# Fitting a minibinder to the helices of an ArsR family regulator

A protein surface that mixes oily side chains with charged ones poses a double problem. A binder has to cover the leucines and aromatic rings without stranding the neighbouring arginines, lysines and glutamates away from water or a partner. The helical site considered here, on a DNA-binding transcriptional regulator of the ArsR family from Phyllobacterium, is such a surface.

Target sequence: MSEVDIFKALADPTRRAVFERLADGEKNATELREGFSLSQPAMSQHLAVLRSAGLVAEQKSGRHVHYRVNPDGLAQLHQWLHRYRAFWPQRVDELKQLLKEMDQ

Starting minibinder, 73 residues in four helices: PSIIEYLIEVIARLSGEPRETKGIFERIFERAREKGLLEEAEEVLFWVAGPPSIPGTPEARERVKNILKAILQ

In silico complex, binder last:
Amino acid sequence: MSEVDIFKALADPTRRAVFERLADGEKNATELREGFSLSQPAMSQHLAVLRSAGLVAEQKSGRHVHYRVNPDGLAQLHQWLHRYRAFWPQRVDELKQLLKEMDQ
Amino acid sequence: PSIIEYLIEVIARLSGEPRETKGIFERIFERAREKGLLEEAEEVLFWVAGPPSIPGTPEARERVKNILKAILQ
Repeated sequence: MSEVDIFKALADPTRRAVFERLADGEKNATELREGFSLSQPAMSQHLAVLRSAGLVAEQKSGRHVHYRVNPDGLAQLHQWLHRYRAFWPQRVDELKQLLKEMDQ
Repeated sequence: PSIIEYLIEVIARLSGEPRETKGIFERIFERAREKGLLEEAEEVLFWVAGPPSIPGTPEARERVKNILKAILQ
């Protein structure tokens, strides 16, 4: 299971922004780079990481390549959230303990 | 909504104390924005939300504590 890979792929703020642009709709490389100060190789690298994690897919439409969110990747993200929800009360309690410790 | 906002909302709803939990993250992110430490605040959030293997180390806990001091003190 690649939950750690999905988590790591979305920990980078630039990759999150790229992923969120694609969540608004499928885009080609030119459309996707609008609003980013990224070279074409840098954008390709971010897309490769997202594709490797299963979050993004390429789709050819004639001679153009479009990128879109992969529905299977979203399902894995939702399963990750569901699987670990039982631990979140404990994690929130740990956060509260840290907040109390720093007040000393 | 962003992935960050989505995670905060889901964690708060499922925590058993939704208003208190949401308030904690809102305070953290508000102060982090003021100090230019938003990426550090996100690290705290992912420590809470991430797989058990990531948040389970003493080193990760200590790093999160230092981030909270930087943001809130």

All structures and binding outcomes here were computed, so they describe predicted interface quality and were never checked by experiment. Each candidate made one change to the parent sequence, meaning the best design up to that point.

## Helices 1, 2 and 3

The first candidate, I3V in binder helix 1, ranked about level with the starting design. Isoleucine had rested against target L10, R16, F19 and E20, with a backbone hydrogen bond to the last. Valine, one carbon smaller, kept everything except L10, which binder F46 picked up. That handover may explain why the trim looked harmless. The parent sequence stayed as it was.

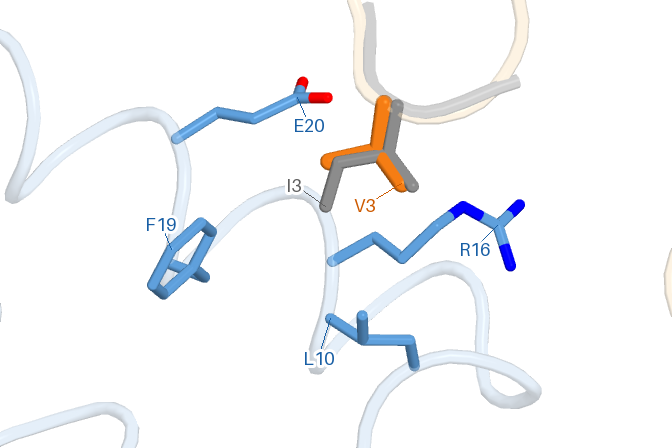
I3V beside target L10, R16, F19 and E20, with the old side chain in gray, the new one in orange and target residues in blue. Throughout, dashed lines are the polar contacts of just the one model drawn; some don't hold up in repeat predictions, and the text doesn't count them.

L37K, in helix 3, was predicted to boost binding greatly and entered the parent sequence. Neither leucine nor lysine made lasting contact with the target, but the interface shifted elsewhere. Binder Y6 gained a hydrogen bond to target H78, and binder L7 and V10 settled on L81. Meanwhile, binder V10 and I11 left target W88, and L68 left target L95. Lysine may have altered how the binder's helices sat together, though no direct contact explains the gain.

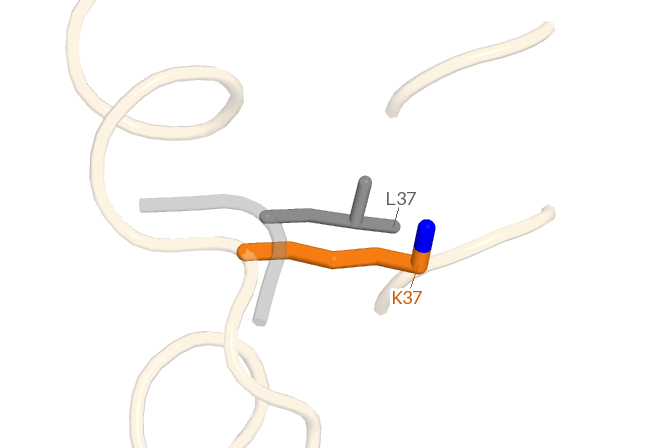
L37K on the binder, with no target residue near enough to be drawn.

At the end of helix 3, A49G gave a far poorer predicted binder and was dropped. Alanine had only grazed target F7, W80 and W88, while glycine made a backbone hydrogen bond to W88. Several of the shifts seen with L37K were reversed, including the bond from binder Y6 to target H78. Glycine makes a backbone more flexible, so a loosened helix end may have outweighed the new bond.

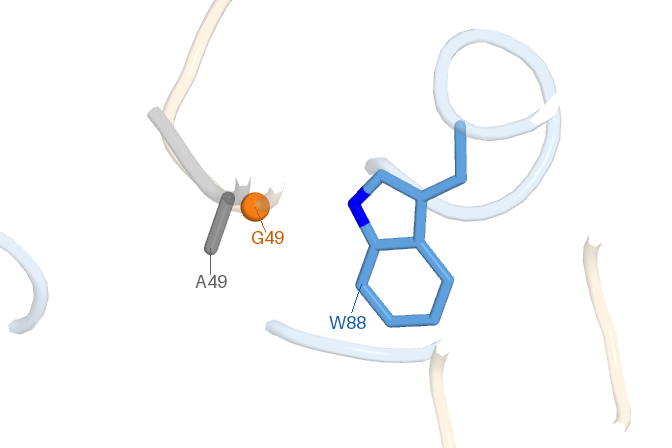
A49G shown with target W88.

Changing the binder's own glutamate in helix 2, E20Y, ranked much worse. Glutamate had both lain against target K96 and formed a salt bridge with it. Tyrosine still touched the lysine but could not pair with its charge, and binder I24 lost hold of K96 too. The charge pairing was probably the valuable part, and glutamate stayed.

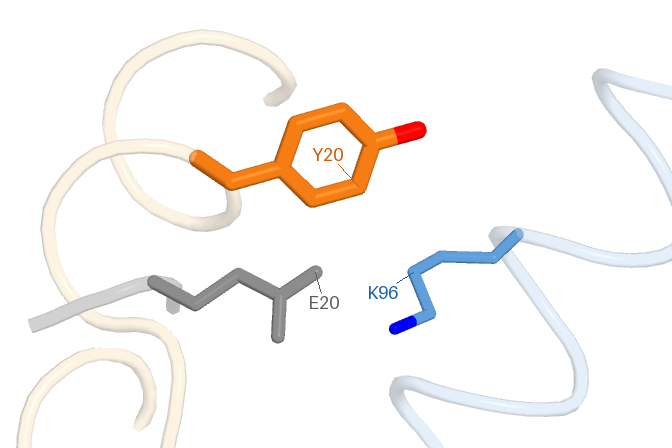
Binder change E20Y next to target K96.

## Helix 3 and the loop that follows it

G56R, in the loop between helices 3 and 4, brought a predicted gain and was carried forward. Glycine had had no regular partner on the target. Arginine lay along target R91 and made a salt bridge with E94, while the backbone of binder G50 gained a hydrogen bond to R91. This put two positive charges close together, but arginines can stack, and the nearby glutamate plausibly offset the repulsion.

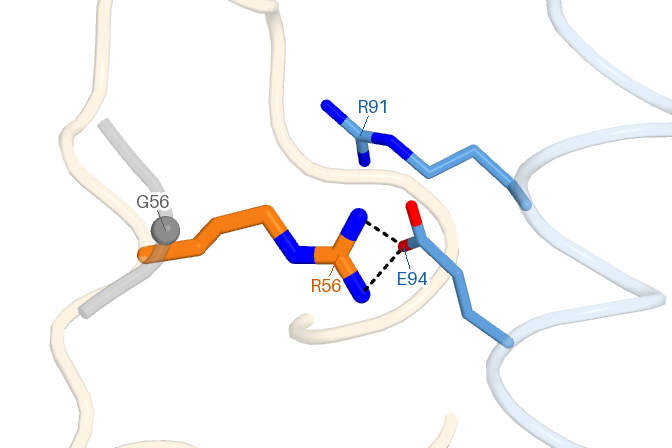
G56R with target R91 and E94.

Earlier in the same loop, P51N was predicted to diminish binding sharply and was not kept. Proline had nestled against target E3, F7 and W80, of which asparagine retained only W80. Binder I54 also came away from F7. A polar amide is a weak substitute for proline's nonpolar ring beside aromatic residues, and the loop may have missed proline's rigidity as well.

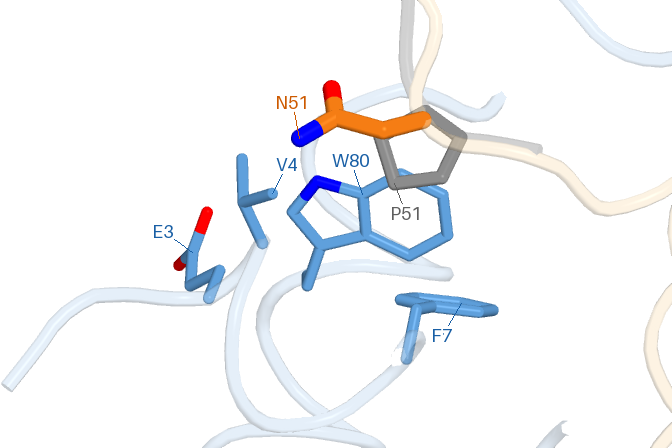
P51N among target E3, V4, F7 and W80.

The next candidate, E39D in helix 3, was a large predicted loss, leaving the parent sequence unchanged. Glutamate had leaned on target P13, whereas aspartate, with the same charge and one less methylene, only brushed it. Reach may therefore matter here, as may aspartate's lower preference for helices. The small difference in contact hardly accounts for so large an effect by itself.

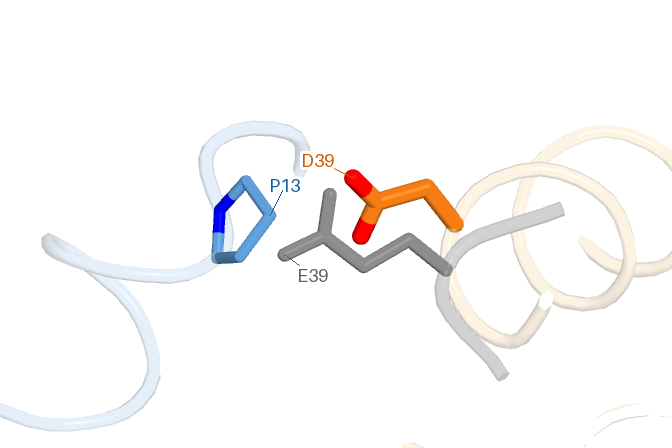
E39D beside target P13.

Back in the loop, P51M ranked far below the parent sequence. Methionine kept target W80, reached V4 and made a backbone hydrogen bond to R91, but gave up E3 and F7. Once again binder I54 lost F7. Since a polar and a nonpolar replacement had fared alike, proline's shape and backbone restraint seemed to count for more than greasiness, and proline remained.

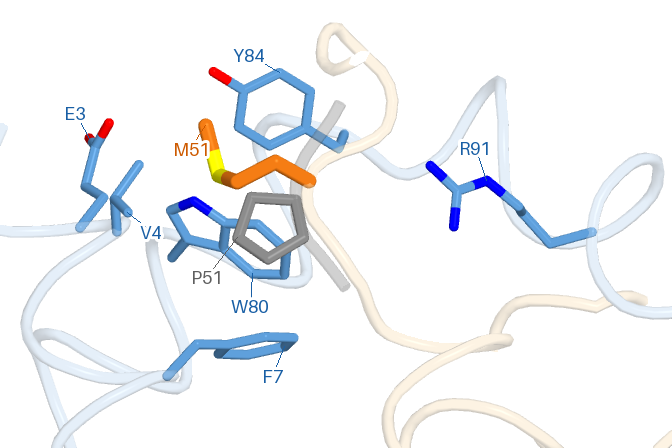
P51M with target E3, V4, F7, W80, Y84 and R91.

## Across the target's C-terminal half

Y6N, in helix 1, was predicted to be very harmful and was set aside. Tyrosine had done two jobs, covering target L77 and L81 while hydrogen bonding to H78. Asparagine held on to none of them. It can form hydrogen bonds too, but was presumably too short to make this one, and it offered the leucines no ring.

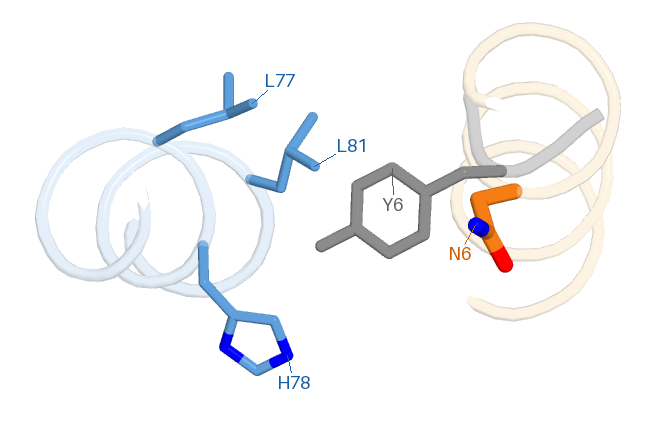
Y6N near target L77, H78 and L81.

Reversing a loop charge with R56E made a much poorer predicted binder, so arginine stayed. The salt bridge to target E94 became a close approach between negative charges. Contact with target R91 disappeared, along with the backbone bond from binder G50 to that residue. Although glutamate might in principle have paired with R91, the glycine, arginine and glutamate versions together suggested that E94 set the charge preference here.

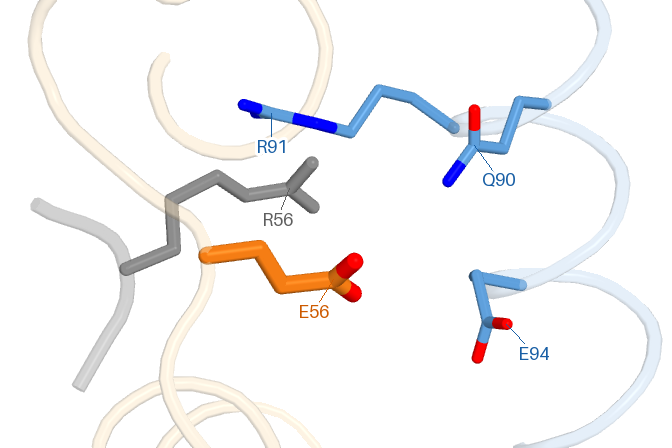
R56E alongside target Q90, R91 and E94.

S15L, at the end of helix 1, ranked far worse and was discarded. Serine had sat against target V92. Leucine kept that contact and spread onto W88 and P89, while binder T21 lost its own contact with V92. The larger side chain may have crowded the place where helices 1 and 2 met the target, a reminder that touching more surface need not mean fitting better.

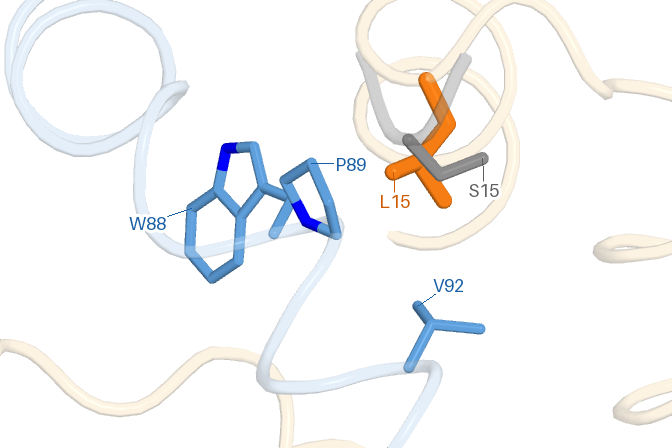
S15L facing target W88, P89 and V92.

## Along helices 1 and 2

Near the start of helix 1, I3R produced a steep predicted loss and went no further. Isoleucine had lain against target R16, F19 and E20. With arginine, the binder could not be placed reliably, so there were no new contacts to interpret. A long, positive side chain beside target R16 and F19 is a plausible cause, consistent with the earlier tolerance of compact, nonpolar valine.

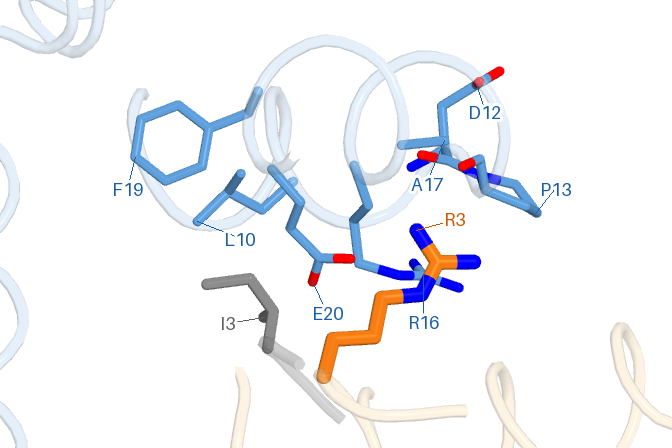
I3R laid onto the earlier design's pose, with target residues including L10, R16, F19 and E20.

V10P, in the middle of that helix, was predicted to diminish binding severely, and valine was retained. Valine had pressed on target L81, whereas proline merely skimmed W88. Binder Y6 also lost target H78 and L81, and binder L14 lost H82. Proline lacks the backbone NH that a helix uses for hydrogen bonding, so it probably distorted the turns on either side.

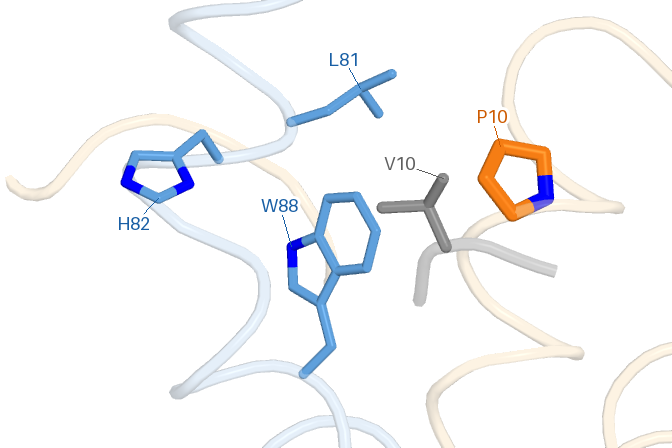
V10P with target L81, H82 and W88.

In helix 2, the binder change E20P ranked much worse than the parent sequence and was rejected. Glutamate's salt bridge to target K96 vanished, and proline found no stable contact in its place. Farther off, binder I54 left target V4 and F7. Proline may have strained the helix, but the missing charge pair is the simplest explanation that also covers E20Y.

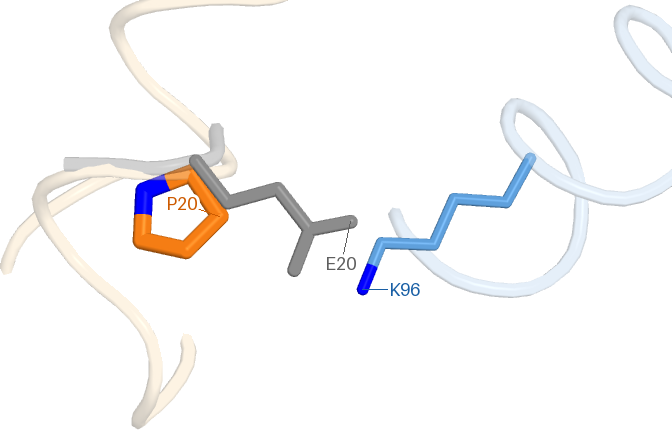
Binder change E20P beside target K96.

## The central loop and the binder's N-terminus

G50A, just after helix 3, gave a better predicted binder and became the parent sequence. Glycine had offered only its backbone hydrogen bond to target R91. Alanine preserved that bond and added contact with target F7, while neighbouring binder P51 gained target V4. The methyl group likely filled a little space beside the aromatic ring, and may also have steadied the loop.

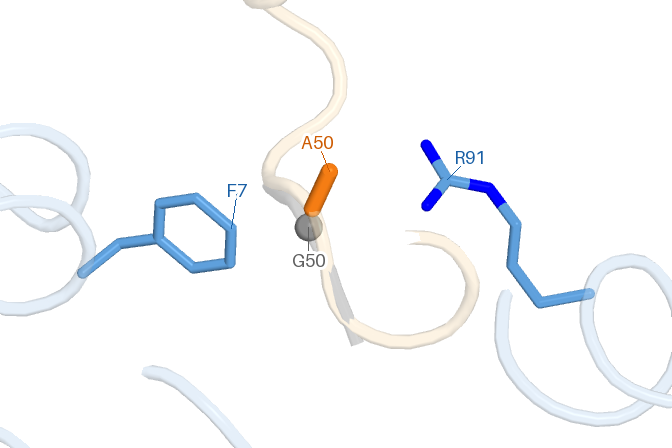
G50A with target F7 and R91.

Three positions along, S53F was predicted to be harmful and was not adopted. Serine had scarcely met target V4, while phenylalanine lay against both V4 and Y84. In exchange, binder A49 lost target W88, and binder P51 lost E3 and V4. The ring appeared to win its contacts by displacing its neighbours.

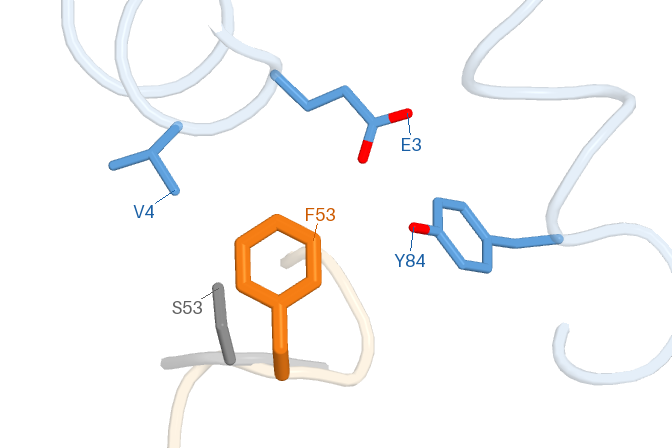
S53F near target E3, V4 and Y84.

At the binder's N-terminus, P1S left predicted binding essentially unchanged. Proline had not engaged the target consistently, while serine formed a hydrogen bond to target E20. Binder E42 also came to lie on target R16, and binder A49 lost W88. A hydrogen bond at a chain end competes with water and may have been worth little. The change was not carried forward.

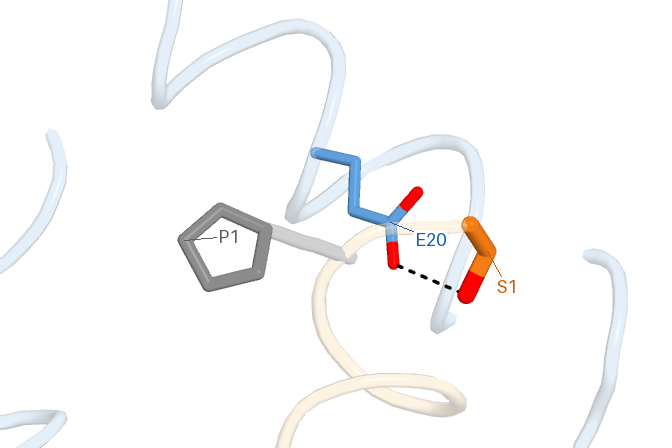
P1S beside target E20, with the old binder laid onto the new pose.

## The whole interface

The best design combined L37K+G50A+G56R. It ranked far better than the starting minibinder, and its interface was predicted with confidence.

Final sequence: PSIIEYLIEVIARLSGEPRETKGIFERIFERAREKGKLEEAEEVLFWVAAPPSIPRTPEARERVKNILKAILQ

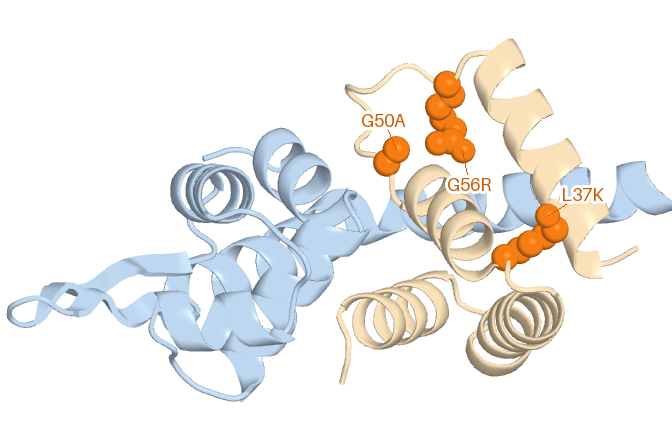
The final complex, with the target in pale blue, the binder in pale orange and the side chains that differ from the start as orange spheres.

The predictions favored a broad nonpolar face with charges paired around it. On binder helix 1, that meant isoleucine or valine at position 3 against target F19, tyrosine at 6 for L77, H78 and L81, valine at 10, and a small side chain at 15. Binder F46 covered target F7 and L10, while binder W47, V48 and helix 4 together lined the target's L95, L98, L99 and M102. Those last groups of contacts were modelled but never probed by a change.

In the binder's central loop, the preference was for compact, conformationally restrained residues: alanines at 49 and 50 and proline at 51, near target F7, W80 and W88. Among charged positions, the predictions favored binder E20 opposite target K96, binder R56 opposite target E94, and the full length of binder E39 against target P13. Lysine was preferred to leucine at binder position 37, away from direct contact.

The things to avoid, by these predictions, were proline at helical positions 10 and 20, glycine at 49, and a like charge facing target R16 or E94. The same went for extra bulk at binder positions 15 and 53, where new contacts came at the expense of those the neighbouring residues already made.